Side-chain changes in an antibody designed against a ParE-like toxin

The target is a ParE-like toxin domain protein from a bacterial type II toxin-antitoxin system, and the binder is an antibody Fv.

Target sequence: MIVKQSGIFSRRVKKLHPAEKQALDDVVKVIIEDPAIGELKVGDLTGVQVYKYKHKAQQNLLAYRFVEEELILTLLALGSHENFYRDLKKQ

Starting design: VH: QVQLVQSGAEVKKPGASVKVSCKAFGYTFDYHSIHWVRQAPGQGLEWVGWIQVLQDTTRYAQKFQGRVTMTRDTSISTAYMELSRLRSDDTAVYYCARLFIRGGRLDVSWGQGTMVTVSS VL: DIQMTQSPSSVSASVGDRVTIACQASQYISNKLNWYQQRPGKAPQLLIYKASILQSGVPSRFSGSGSGTDFTLTINSLQPEDFATYYCQQYYKQVFTFGGGTKLEIK

The two are predicted to dock like this:
Amino acid sequence: MIVKQSGIFSRRVKKLHPAEKQALDDVVKVIIEDPAIGELKVGDLTGVQVYKYKHKAQQNLLAYRFVEEELILTLLALGSHENFYRDLKKQ
Amino acid sequence: QVQLVQSGAEVKKPGASVKVSCKAFGYTFDYHSIHWVRQAPGQGLEWVGWIQVLQDTTRYAQKFQGRVTMTRDTSISTAYMELSRLRSDDTAVYYCARLFIRGGRLDVSWGQGTMVTVSS
Amino acid sequence: DIQMTQSPSSVSASVGDRVTIACQASQYISNKLNWYQQRPGKAPQLLIYKASILQSGVPSRFSGSGSGTDFTLTINSLQPEDFATYYCQQYYKQVFTFGGGTKLEIK
């Protein structure tokens, strides 16, 4: 499986505290093992999945796209609820 | 080799609770979901619910909402399903199962099943 | 929850026959549908996933088709080992739902 990152995702990850990066790494491993786990979005976000996870009581949203035939997982966005969807729709 | 080993058969009276265990071997337990599926004698498969091990997130079929609790203990790689207020129609074999991607293909690993008998 | 209606509930057939089993979802599920084979006393085994993709080791006489709400499992030229019960199962939403099953019996 090939894992790719969008520019928005990469920039957000660089700002994370080490403990937050570790929590994200564990979540990415979950998605790699089961790409169907995220909620499939519709409309403007057709083909995008969103996975919700908690770290120290903070809810985080991770958007990704999985191309099953190519085994390509693209990490699209990470963040809180409001800014997350705005950033995701700009891609 | 992936293996799911379940606890032994149980006989319960109506109104009691049962807790079935499912111990995982051969993979990183934390990164996979565990599903619970039951099958009454001579009947079809019925999904009970699942647990996302890492996040301790559960989702239950509407039919079991309020009677089922799924938990896990990551230190011993074990998932649990507890069903309360048992009735005779809860008599079934209860399976745990893991879905996983291997080489781009979806695959399922099943436990051996646990017979739960509810009788007066 | 998404309901899966499977038909027929049973079918009698002979070795060499072609059998078709239908599965209908109560709402759109894209192609997120699995087919399982179950022999008596055994756990189910995955045959087909994503509606049409054969699992490794599954004979080519099995095929799956469909998308949206209507799905079909076809077995061409039945073999003695194919007499079992077959289930469809959706995984479109994070809730997994099985069809009622189709028992395939020898005529």
């Amino acid at each position: 499986m090939i894992v790719k990152q969008s520019g928005i995702f990469s920039r957000r990850v660089k700002k994370l505290h080490p403990a937050e990066k570790q929590a994200l790494d564990d979540v990415v491993k979950v998605i790699i093992e089961d790409p169907a786990i995220g909620e499939l979005k519709v409309g403007d976000l057709t083909g995008v999945q969103v996975y919700k996870y908690k770290h120290k009581a903070q809810q985080n949203l991770l958007a990704y796209r999985f191309v099953e035939e190519e085994l390509i997982l693209t990490l699209l966005a990470l963040g809180s609820h409001e800014n997350f969807y705005r950033d995701l729709k700009k891609q | 080799q992936v293996q799911l080993v379940q606890s032994g058969a149980e006989v319960k009276k109506p109104g009691a609770s049962v807790k079935v265990s499912c111990k995982a071997f051969g993979y990183t337990f934390d990164y996979h979901s565990i599903h619970w599926v039951r099958q009454a004698p001579g009947q079809g498969l019925e999904w009970v619910g699942w647990i996302q091990v890492l996040q301790d997130t559960t989702r239950y079929a509407q039919k079991f909402q309020g009677r089922v609790t799924m938990t896990r203990d990551t230190s011993i790689s074990t998932a649990y399903m507890e069903l309360s207020r048992l009735r005779s129609d809860d008599t079934a074999v209860y399976y745990c199962a893991r879905l996983f991607i291997r080489g781009g293909r979806l695959d399922v690993s099943w436990g051996q099943g646990t017979m739960v008998t509810v009788s007066s | 929850d998404i309901q899966m209606t499977q038909s027929p509930s049973s079918v009698s057939a002979s070795v060499g026959d072609r059998v078709t089993i239908a599965c209908q979802a109560s709402q759109y599920i894209s192609n997120k549908l699995n087919w399982y084979q179950q022999r008596p006393g055994k756990a189910p085994q995955l045959l087909i996933y994503k509606a049409s993709i054969l699992q490794s080791g599954v004979p080519s006489r099995f095929s799956g088709s469909g998308s949206g709400t209507d799905f079909t499992l076809t077995i061409n030229s039945l073999q003695p080992e194919d007499f079992a019960t077959y289930y469809c199962q959706q995984y479109y939403k994070q809730v997994f739902t099985f069809g009622g099953g189709t028992k395939l019996e020898i005529k």

Antibody residues carry the prefix H: or L: for the heavy or light chain and are numbered sequentially along each chain. Target residues have no prefix.

In the starting design, H:Tyr31, H:His32 and H:Leu54 lie along the target helix that includes Asp26 to Glu33, and H:Ile101 makes a backbone hydrogen bond at its end. H:Trp50, L:Gln94 and L:Tyr92 meet the following loop at Ile37 and Leu40. H:Gln52 and H:Gln55 reach a strand bearing Tyr51 and Tyr53, while L:Lys50 forms salt bridges with Glu68 and Glu69.

All structures and outcomes here are computed, not measured: each effect comes from comparing how predicted interfaces score. Every mutant is made from, and judged against, the best design so far, called the template.

1. The first mutant has threonine in place of H:Gln55 and lysine in place of L:Ser30. The glutamine rests against Tyr53 and hydrogen-bonds to the Lys54 backbone, whereas the serine has no lasting contact. The mutant is far inferior by the score and is dropped. It cannot be placed reliably on the target, so contacts cannot tell us which change is responsible.

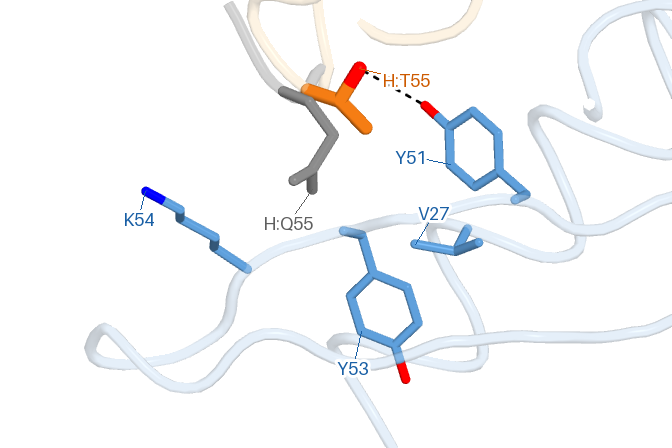
Threonine in place of H:Gln55 near Val27, Tyr51, Tyr53 and Lys54, with the old side chain gray, the new one orange and target residues blue. Each close-up shows one of several predicted models, with close polar atoms joined by dashes; only those that persist from model to model count as bonds in the text.

2. Asparagine goes in place of L:Lys93, a CDR-L3 residue with no steady hold on the target. By the score this mutant is superior, and it becomes the template. The asparagine lies against Leu40 and hydrogen-bonds to its backbone, suggesting that a short amide suits this loop better than a long, charged side chain. Among other shifts, L:Lys32 gains a salt bridge to Glu68 and H:Trp50 leaves Ile37.

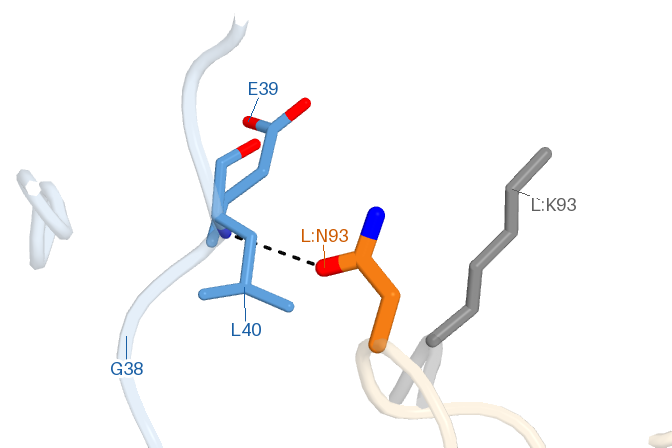
Asparagine in place of L:Lys93, with Gly38, Glu39 and Leu40.

3. Next comes arginine in place of H:Leu99, which only grazes Asp34 from CDR-H3. The score is about level, so the template stays. Arginine forms a salt bridge with Asp34, and H:Gln52 gains Val30, but H:Gln52 also loses Tyr51 and H:Leu54 loses Val27. The gains and losses may cancel.

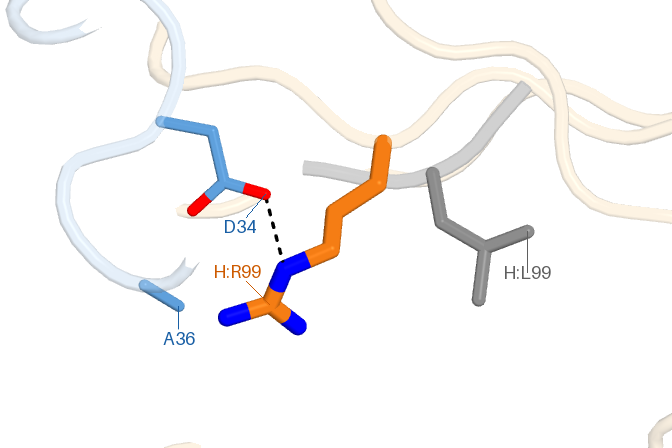
Arginine in place of H:Leu99, with Asp34 and Ala36.

4. This mutant puts arginine in place of H:Tyr31 in CDR-H1. The tyrosine hydrogen-bonds to Asp26 and lies across Asp26, Lys29 and Val30. The result is far inferior by the score and is discarded. No dependable model of the complex emerges. Arginine could in principle pair with Asp26, but it plausibly suffers from lacking the ring and bringing a positive charge near Lys29.

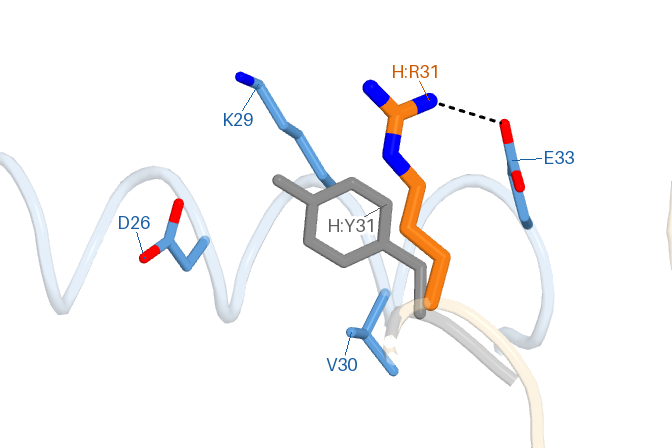
Arginine in place of H:Tyr31, with Asp26, Lys29, Val30 and Glu33.

5. Phenylalanine in place of H:Tyr31 comes with alanine in place of L:Gln94. The tyrosine bonds to Asp26, and the glutamine bonds to the Ile37 backbone and touches Glu39. By the score, the pair is far inferior to the template, which stands. Its position on the target is uncertain. Each change removes a hydrogen-bonding group, and either loss, or both, could be the cause.

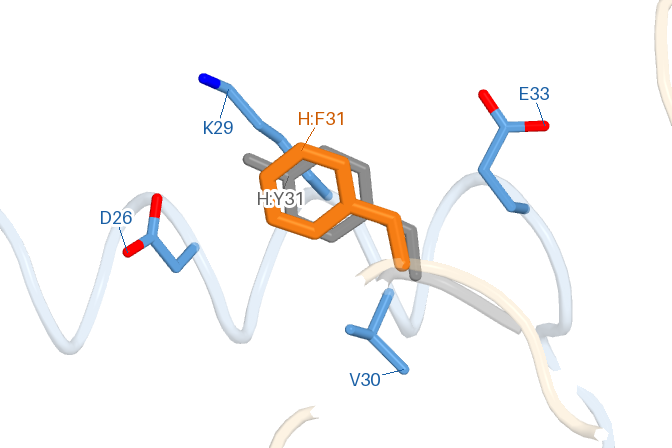
Phenylalanine in place of H:Tyr31, with Asp26, Lys29, Val30 and Glu33.

6. Here phenylalanine is in place of H:Ile101 and tryptophan in place of L:Tyr92. In the template, the isoleucine merely brushes Asp34, Pro35 and Ala36, and the tyrosine leans on Leu40. The mutant proves superior by the score, and both changes are carried forward. Phenylalanine sits against Pro35 and Phe66 and makes a backbone-to-backbone hydrogen bond with Glu33, while tryptophan keeps the Leu40 contact. Fuller packing by the phenylalanine is a likely reason, though the two changes are not tested apart.

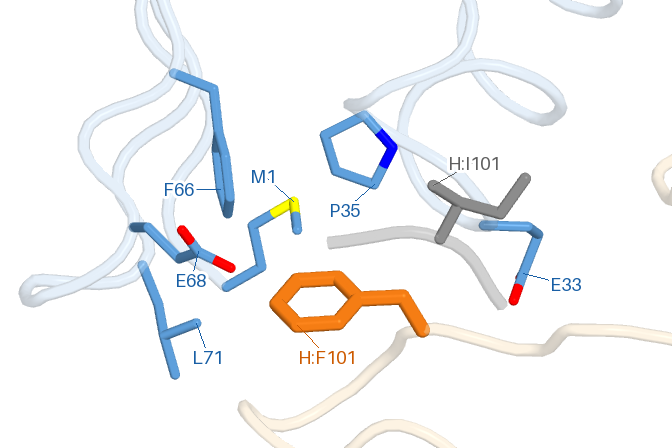
Phenylalanine in place of H:Ile101, with the old binder laid onto the new pose, among Met1, Glu33, Pro35, Phe66, Glu68 and Leu71.

7. Leucine in place of H:Thr57 is combined with arginine in place of H:Leu99. Neither old residue has a stable contact in this template. The combination is superior by the score and takes over as the template. Leucine meets the Tyr51 side chain, arginine pairs with Asp34, H:Trp50 returns to Ile37, and L:Asn31 bonds to Glu69. Since arginine alone makes little difference in mutant 3, the benefit may come from the leucine, from the pairing, or from the altered surroundings.

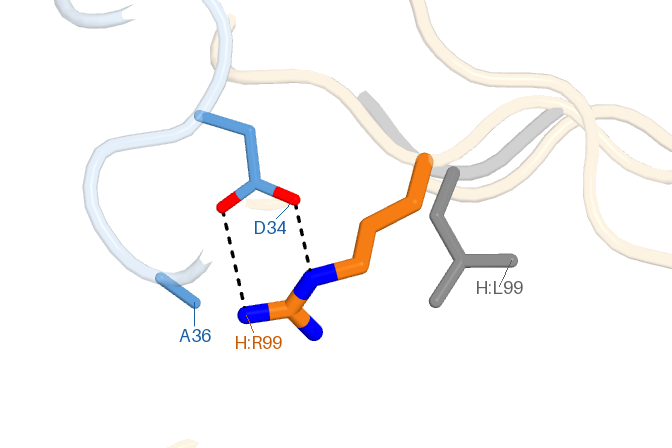
Arginine in place of H:Leu99, beside Asp34 and Ala36.

8. This mutant has glutamate in place of H:Tyr31 and tryptophan in place of H:Phe101. The tyrosine contacts Asp26 and Lys29, and the phenylalanine bonds to the Glu33 backbone and touches Asp34, Pro35 and Phe66. It is far inferior by the score and is set aside, with no trustworthy placement on the target. Glutamate may be repelled by Asp26, or tryptophan may be too bulky, but there are no contacts to confirm either idea.

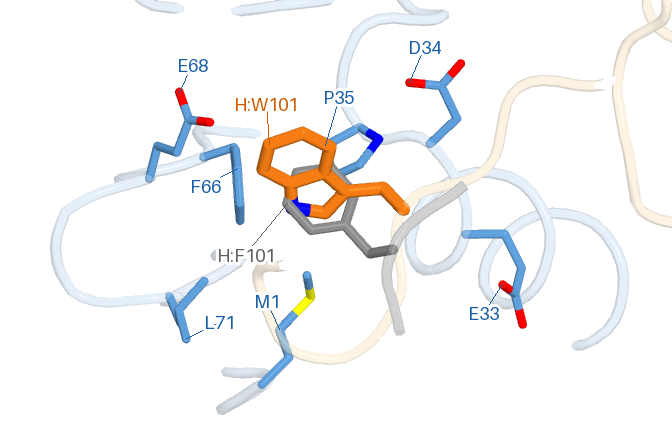
Tryptophan in place of H:Phe101, among Met1, Glu33, Asp34, Pro35, Phe66, Glu68 and Leu71.

9. Threonine goes in place of both H:Gln55 and H:Phe100. The glutamine touches Tyr51 and Tyr53 and bonds to the Lys54 backbone, while the phenylalanine hardly reaches Glu33. The score rates this mutant superior, making it the new template. H:Thr55 keeps both tyrosine contacts and takes over hydrogen bonding to Tyr51 from H:Gln52. H:Thr100 bonds to the side chain and backbone of Glu33, and H:Arg102 gains a backbone bond there too. These polar contacts may explain the gain. Threonine at H:55 is evidently acceptable here, so the trouble in mutant 1 may lie with L:Lys30 or with that earlier setting.

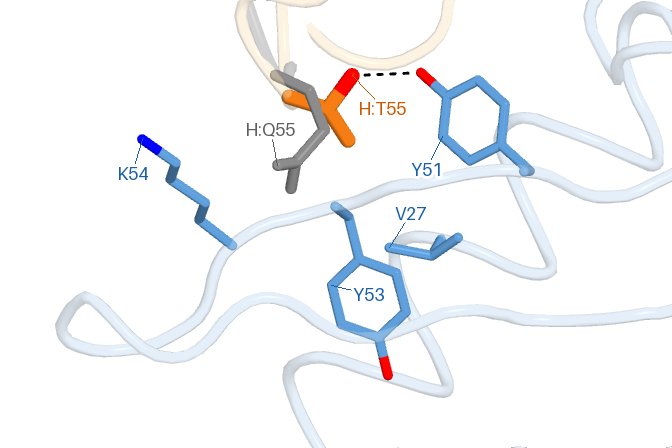
Threonine in place of H:Gln55, with Val27, Tyr51, Tyr53 and Lys54.

10. Arginine in place of H:Tyr31 now accompanies serine in place of H:Thr55. The tyrosine holds Asp26 and Lys29, and the threonine holds Tyr51 and Tyr53. Far inferior by the score, the mutant is not kept. Arginine loses Asp26 and lies against Lys29, where the like charges probably repel. Serine retains the bond to Tyr51 but loses Tyr53, and H:Arg102 comes away from Glu33. Mutant 4 makes the arginine the stronger suspect.

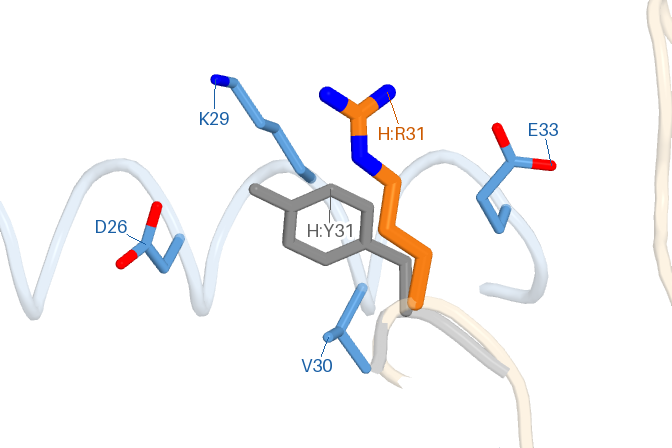
Arginine in place of H:Tyr31, beside Asp26, Lys29, Val30 and Glu33.

11. The sole change is valine in place of H:Thr55, which hydrogen-bonds to Tyr51 and nestles against Tyr51 and Tyr53. Valine is inferior by the score, so threonine remains. Both tyrosine contacts survive, but the hydrogen bond is gone. Because the two side chains have nearly the same shape, the comparison points to the value of the hydroxyl.

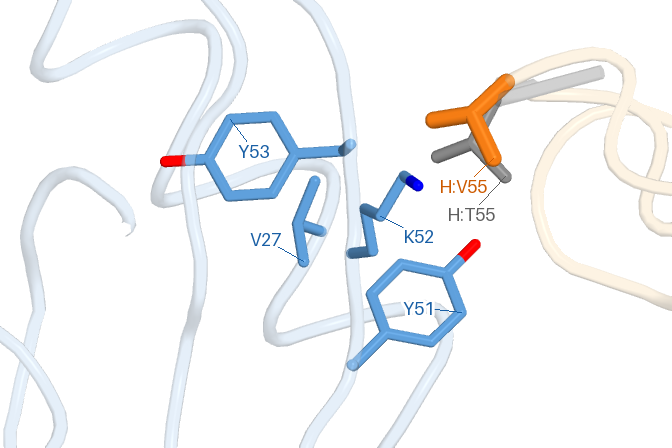
Valine in place of H:Thr55, with Val27, Tyr51, Lys52 and Tyr53.

12. Serine stands in place of L:Ile53, a CDR-L2 residue without a regular partner on the target. Mutant and template are about equal by the score, and the template is retained. Serine finds no partner either, which probably explains why the choice matters so little.

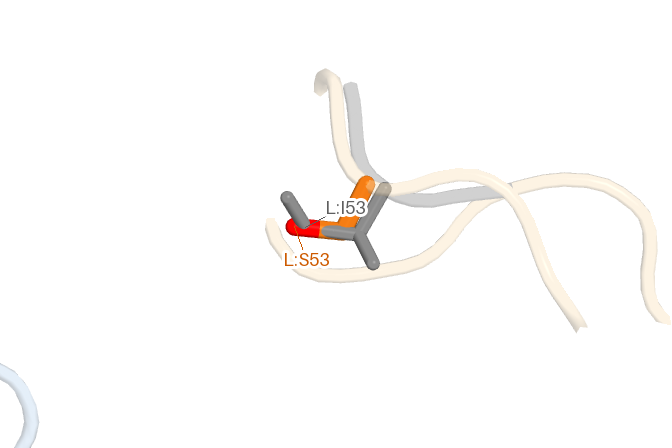
Serine in place of L:Ile53, with no target residue near enough to be drawn.

13. Threonine in place of H:Gln52 is paired with tyrosine in place of H:Gly103. The glutamine rests on Val30, and the glycine just skims Leu71. This mutant is far inferior by the score and goes no further. Threonine trades Val30 for a hydrogen bond to Tyr51, the new tyrosine still only skims Leu71, and H:Arg102 loses its backbone bond to Glu33. Replacing glycine may distort CDR-H3, although the loss of Val30 could also count.

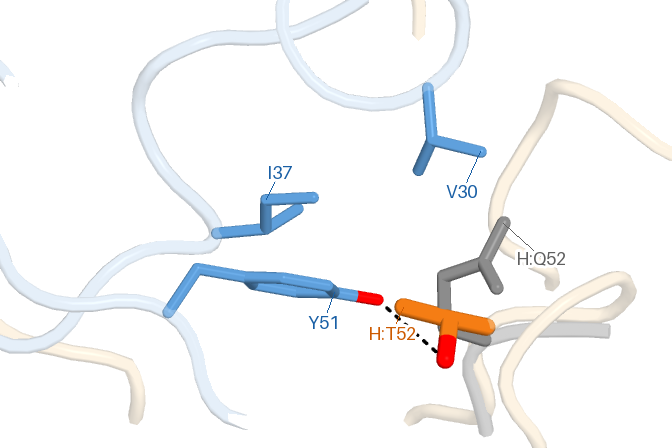
Threonine in place of H:Gln52, with Val30, Ile37 and Tyr51.

14. This mutant has proline in place of H:Val53, which has no steady target contact, and tyrosine back in place of L:Trp92, which lies on Leu40. It is superior by the score, and both changes enter the template. Tyrosine keeps Leu40, proline gains no contact, and H:Thr100 loses its hydrogen bonds to Glu33. The contacts do not explain the gain, though proline might stiffen CDR-H2 in a useful shape.

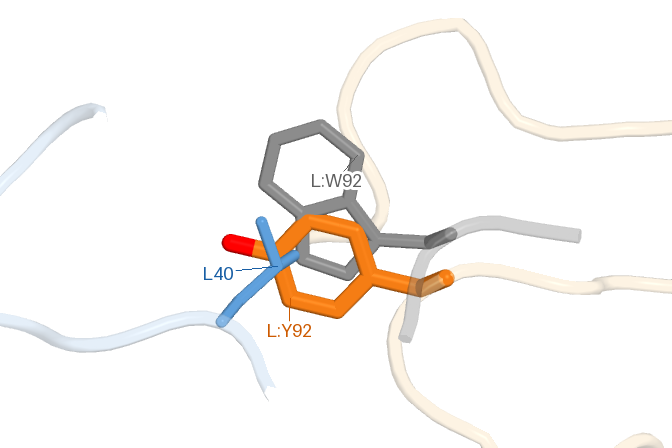
Tyrosine in place of L:Trp92, with Leu40.

15. Lysine goes in place of both H:Arg102 and L:Asn93. The arginine engages Glu33 through packing, a salt bridge and a backbone hydrogen bond, and the asparagine bonds to the Leu40 backbone. By the score the mutant is inferior, and neither change is kept. H:Lys102 preserves only the salt bridge, and L:Lys93 lets go of Leu40. This reverses the change in mutant 2, so the light-chain lysine probably bears some of the cost.

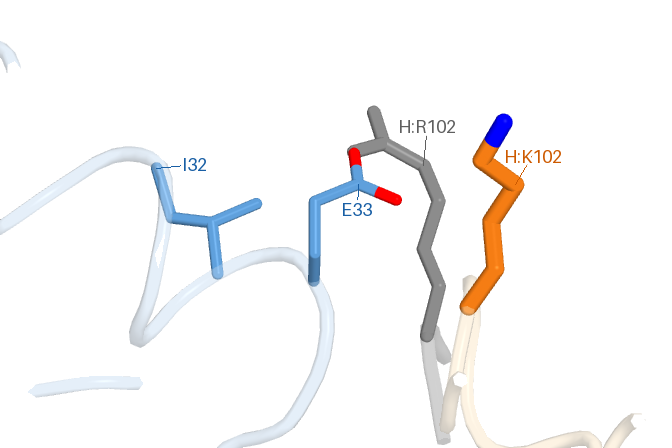
Lysine in place of H:Arg102, with Ile32 and Glu33.

16. Histidine in place of H:Tyr31 joins lysine in place of H:Arg102. The tyrosine contacts Asp26 and Lys29, and the arginine grips Glu33. The outcome is far inferior by the score, leaving the template unchanged. Histidine touches only Lys29, and lysine touches Glu33 without the salt bridge or backbone bond. H:Gln52 also loses Ile37, and H:Leu54 loses Val27. The hold on the helix seems to loosen at both Asp26 and Glu33.

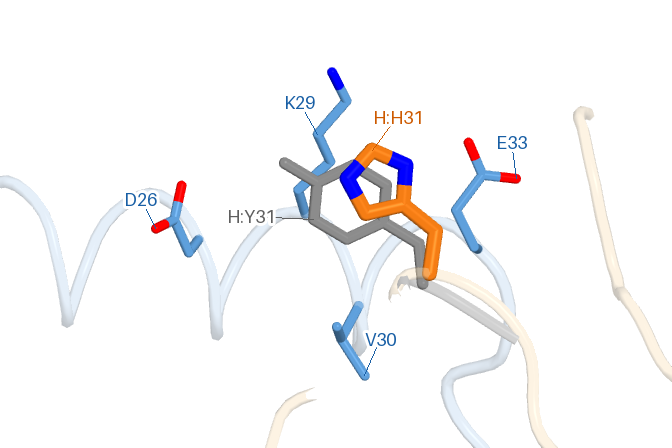
Histidine in place of H:Tyr31, with Asp26, Lys29, Val30 and Glu33.

17. Here threonine is in place of H:Asp30, which scarcely meets Val30, and serine is in place of L:Asn93, the partner of Leu40. The mutant comes out inferior by the score and is dropped. Threonine is just as marginal at Val30, serine has no steady contact, and H:Tyr31 loses its packing against Asp26. Serine may be too short to reach the Leu40 backbone, but its effect is not isolated.

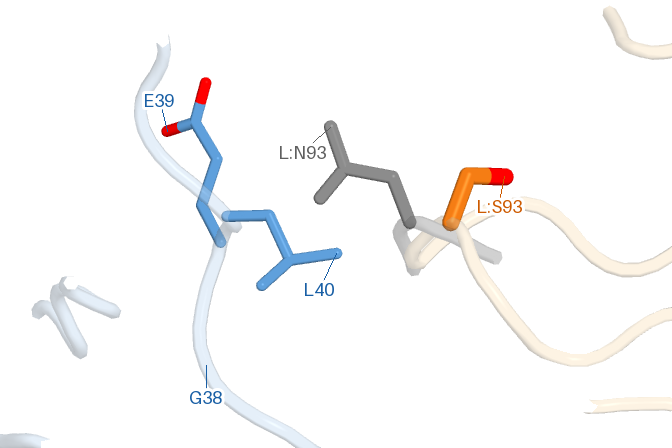
Serine in place of L:Asn93, with Gly38, Glu39 and Leu40.

18. Arginine in place of H:Ser33 comes with serine in place of L:Lys50. The old serine lightly contacts Asp34, and the lysine forms a salt bridge with Glu68. The score places this mutant inferior to the template, which is kept. H:Arg33 pairs with Asp34 and touches Ile37, but H:Arg99 loses its own bridge to Asp34 and H:His32 its bond to Glu33. L:Ser50 offers Glu68 only a hydrogen bond. One salt bridge thus appears to be merely exchanged while another is given up.

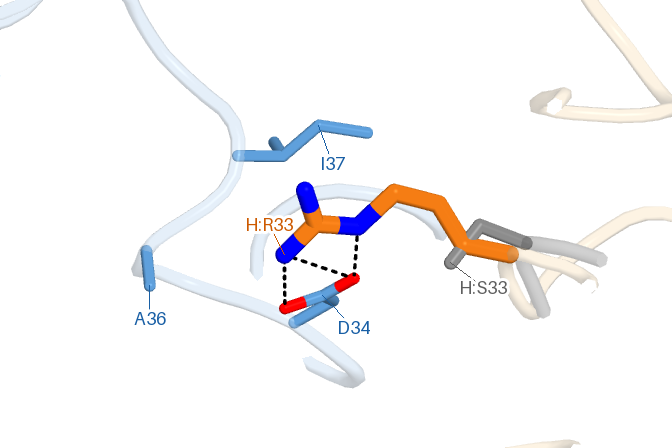
Arginine in place of H:Ser33, with Asp34, Ala36 and Ile37.

The best design overall is mutant 14, which is far superior to the start by the score and has a confidently predicted interface. It differs from the start by H:Pro53, H:Thr55, H:Leu57, H:Arg99, H:Thr100, H:Phe101 and L:Asn93.

Final design: VH: QVQLVQSGAEVKKPGASVKVSCKAFGYTFDYHSIHWVRQAPGQGLEWVGWIQPLTDLTRYAQKFQGRVTMTRDTSISTAYMELSRLRSDDTAVYYCARRTFRGGRLDVSWGQGTMVTVSS VL: DIQMTQSPSSVSASVGDRVTIACQASQYISNKLNWYQQRPGKAPQLLIYKASILQSGVPSRFSGSGSGTDFTLTINSLQPEDFATYYCQQYYNQVFTFGGGTKLEIK

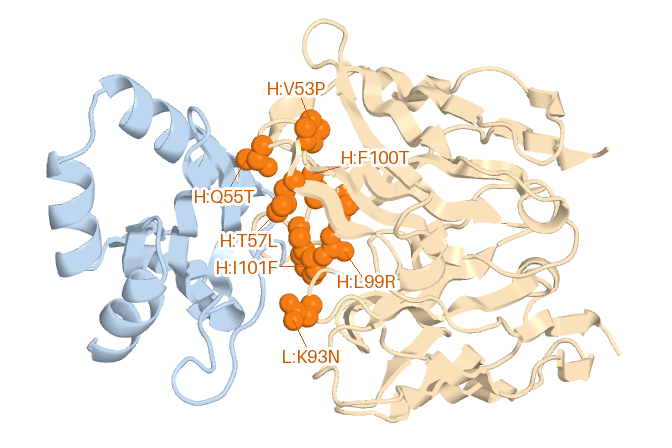
The whole final complex, with the target pale blue, the binder pale orange and the side chains that differ from the start as orange spheres.

Along the target helix, the predictions favor tyrosine at H:31, bonding to Asp26 and lying against Lys29. Every mutant that replaces it is far inferior, although only arginine is tested alone. H:Leu54, H:Gln52 and H:Trp50 cover the nonpolar Val27, Val30 and Ile37. At the acidic Glu33 and Asp34, the favored arrangement has histidine at H:32 and arginines at H:99 and H:102, with H:Phe101 and H:Arg102 bonding backbone to backbone with Glu33.

On the strand, the predictions favor a small, branched, hydroxyl-bearing side chain at H:55 for Tyr51 and Tyr53, with a nonpolar leucine at H:57. At the loop from Ile37 to Leu40, they favor amides at L:93 and L:94 that bond to the target backbone, and an aromatic ring at L:92. Lysines at L:32 and L:50 complement Glu68.

The predictions argue against a charge at H:31, removal of the hydroxyl at H:55, and lysine at L:93. More tentatively, since these changes come in pairs, they disfavor serine at L:93 or L:50, threonine at H:52, lysine at H:102, extra bulk at H:Phe101 or H:Gly103, and a second arginine competing for Asp34.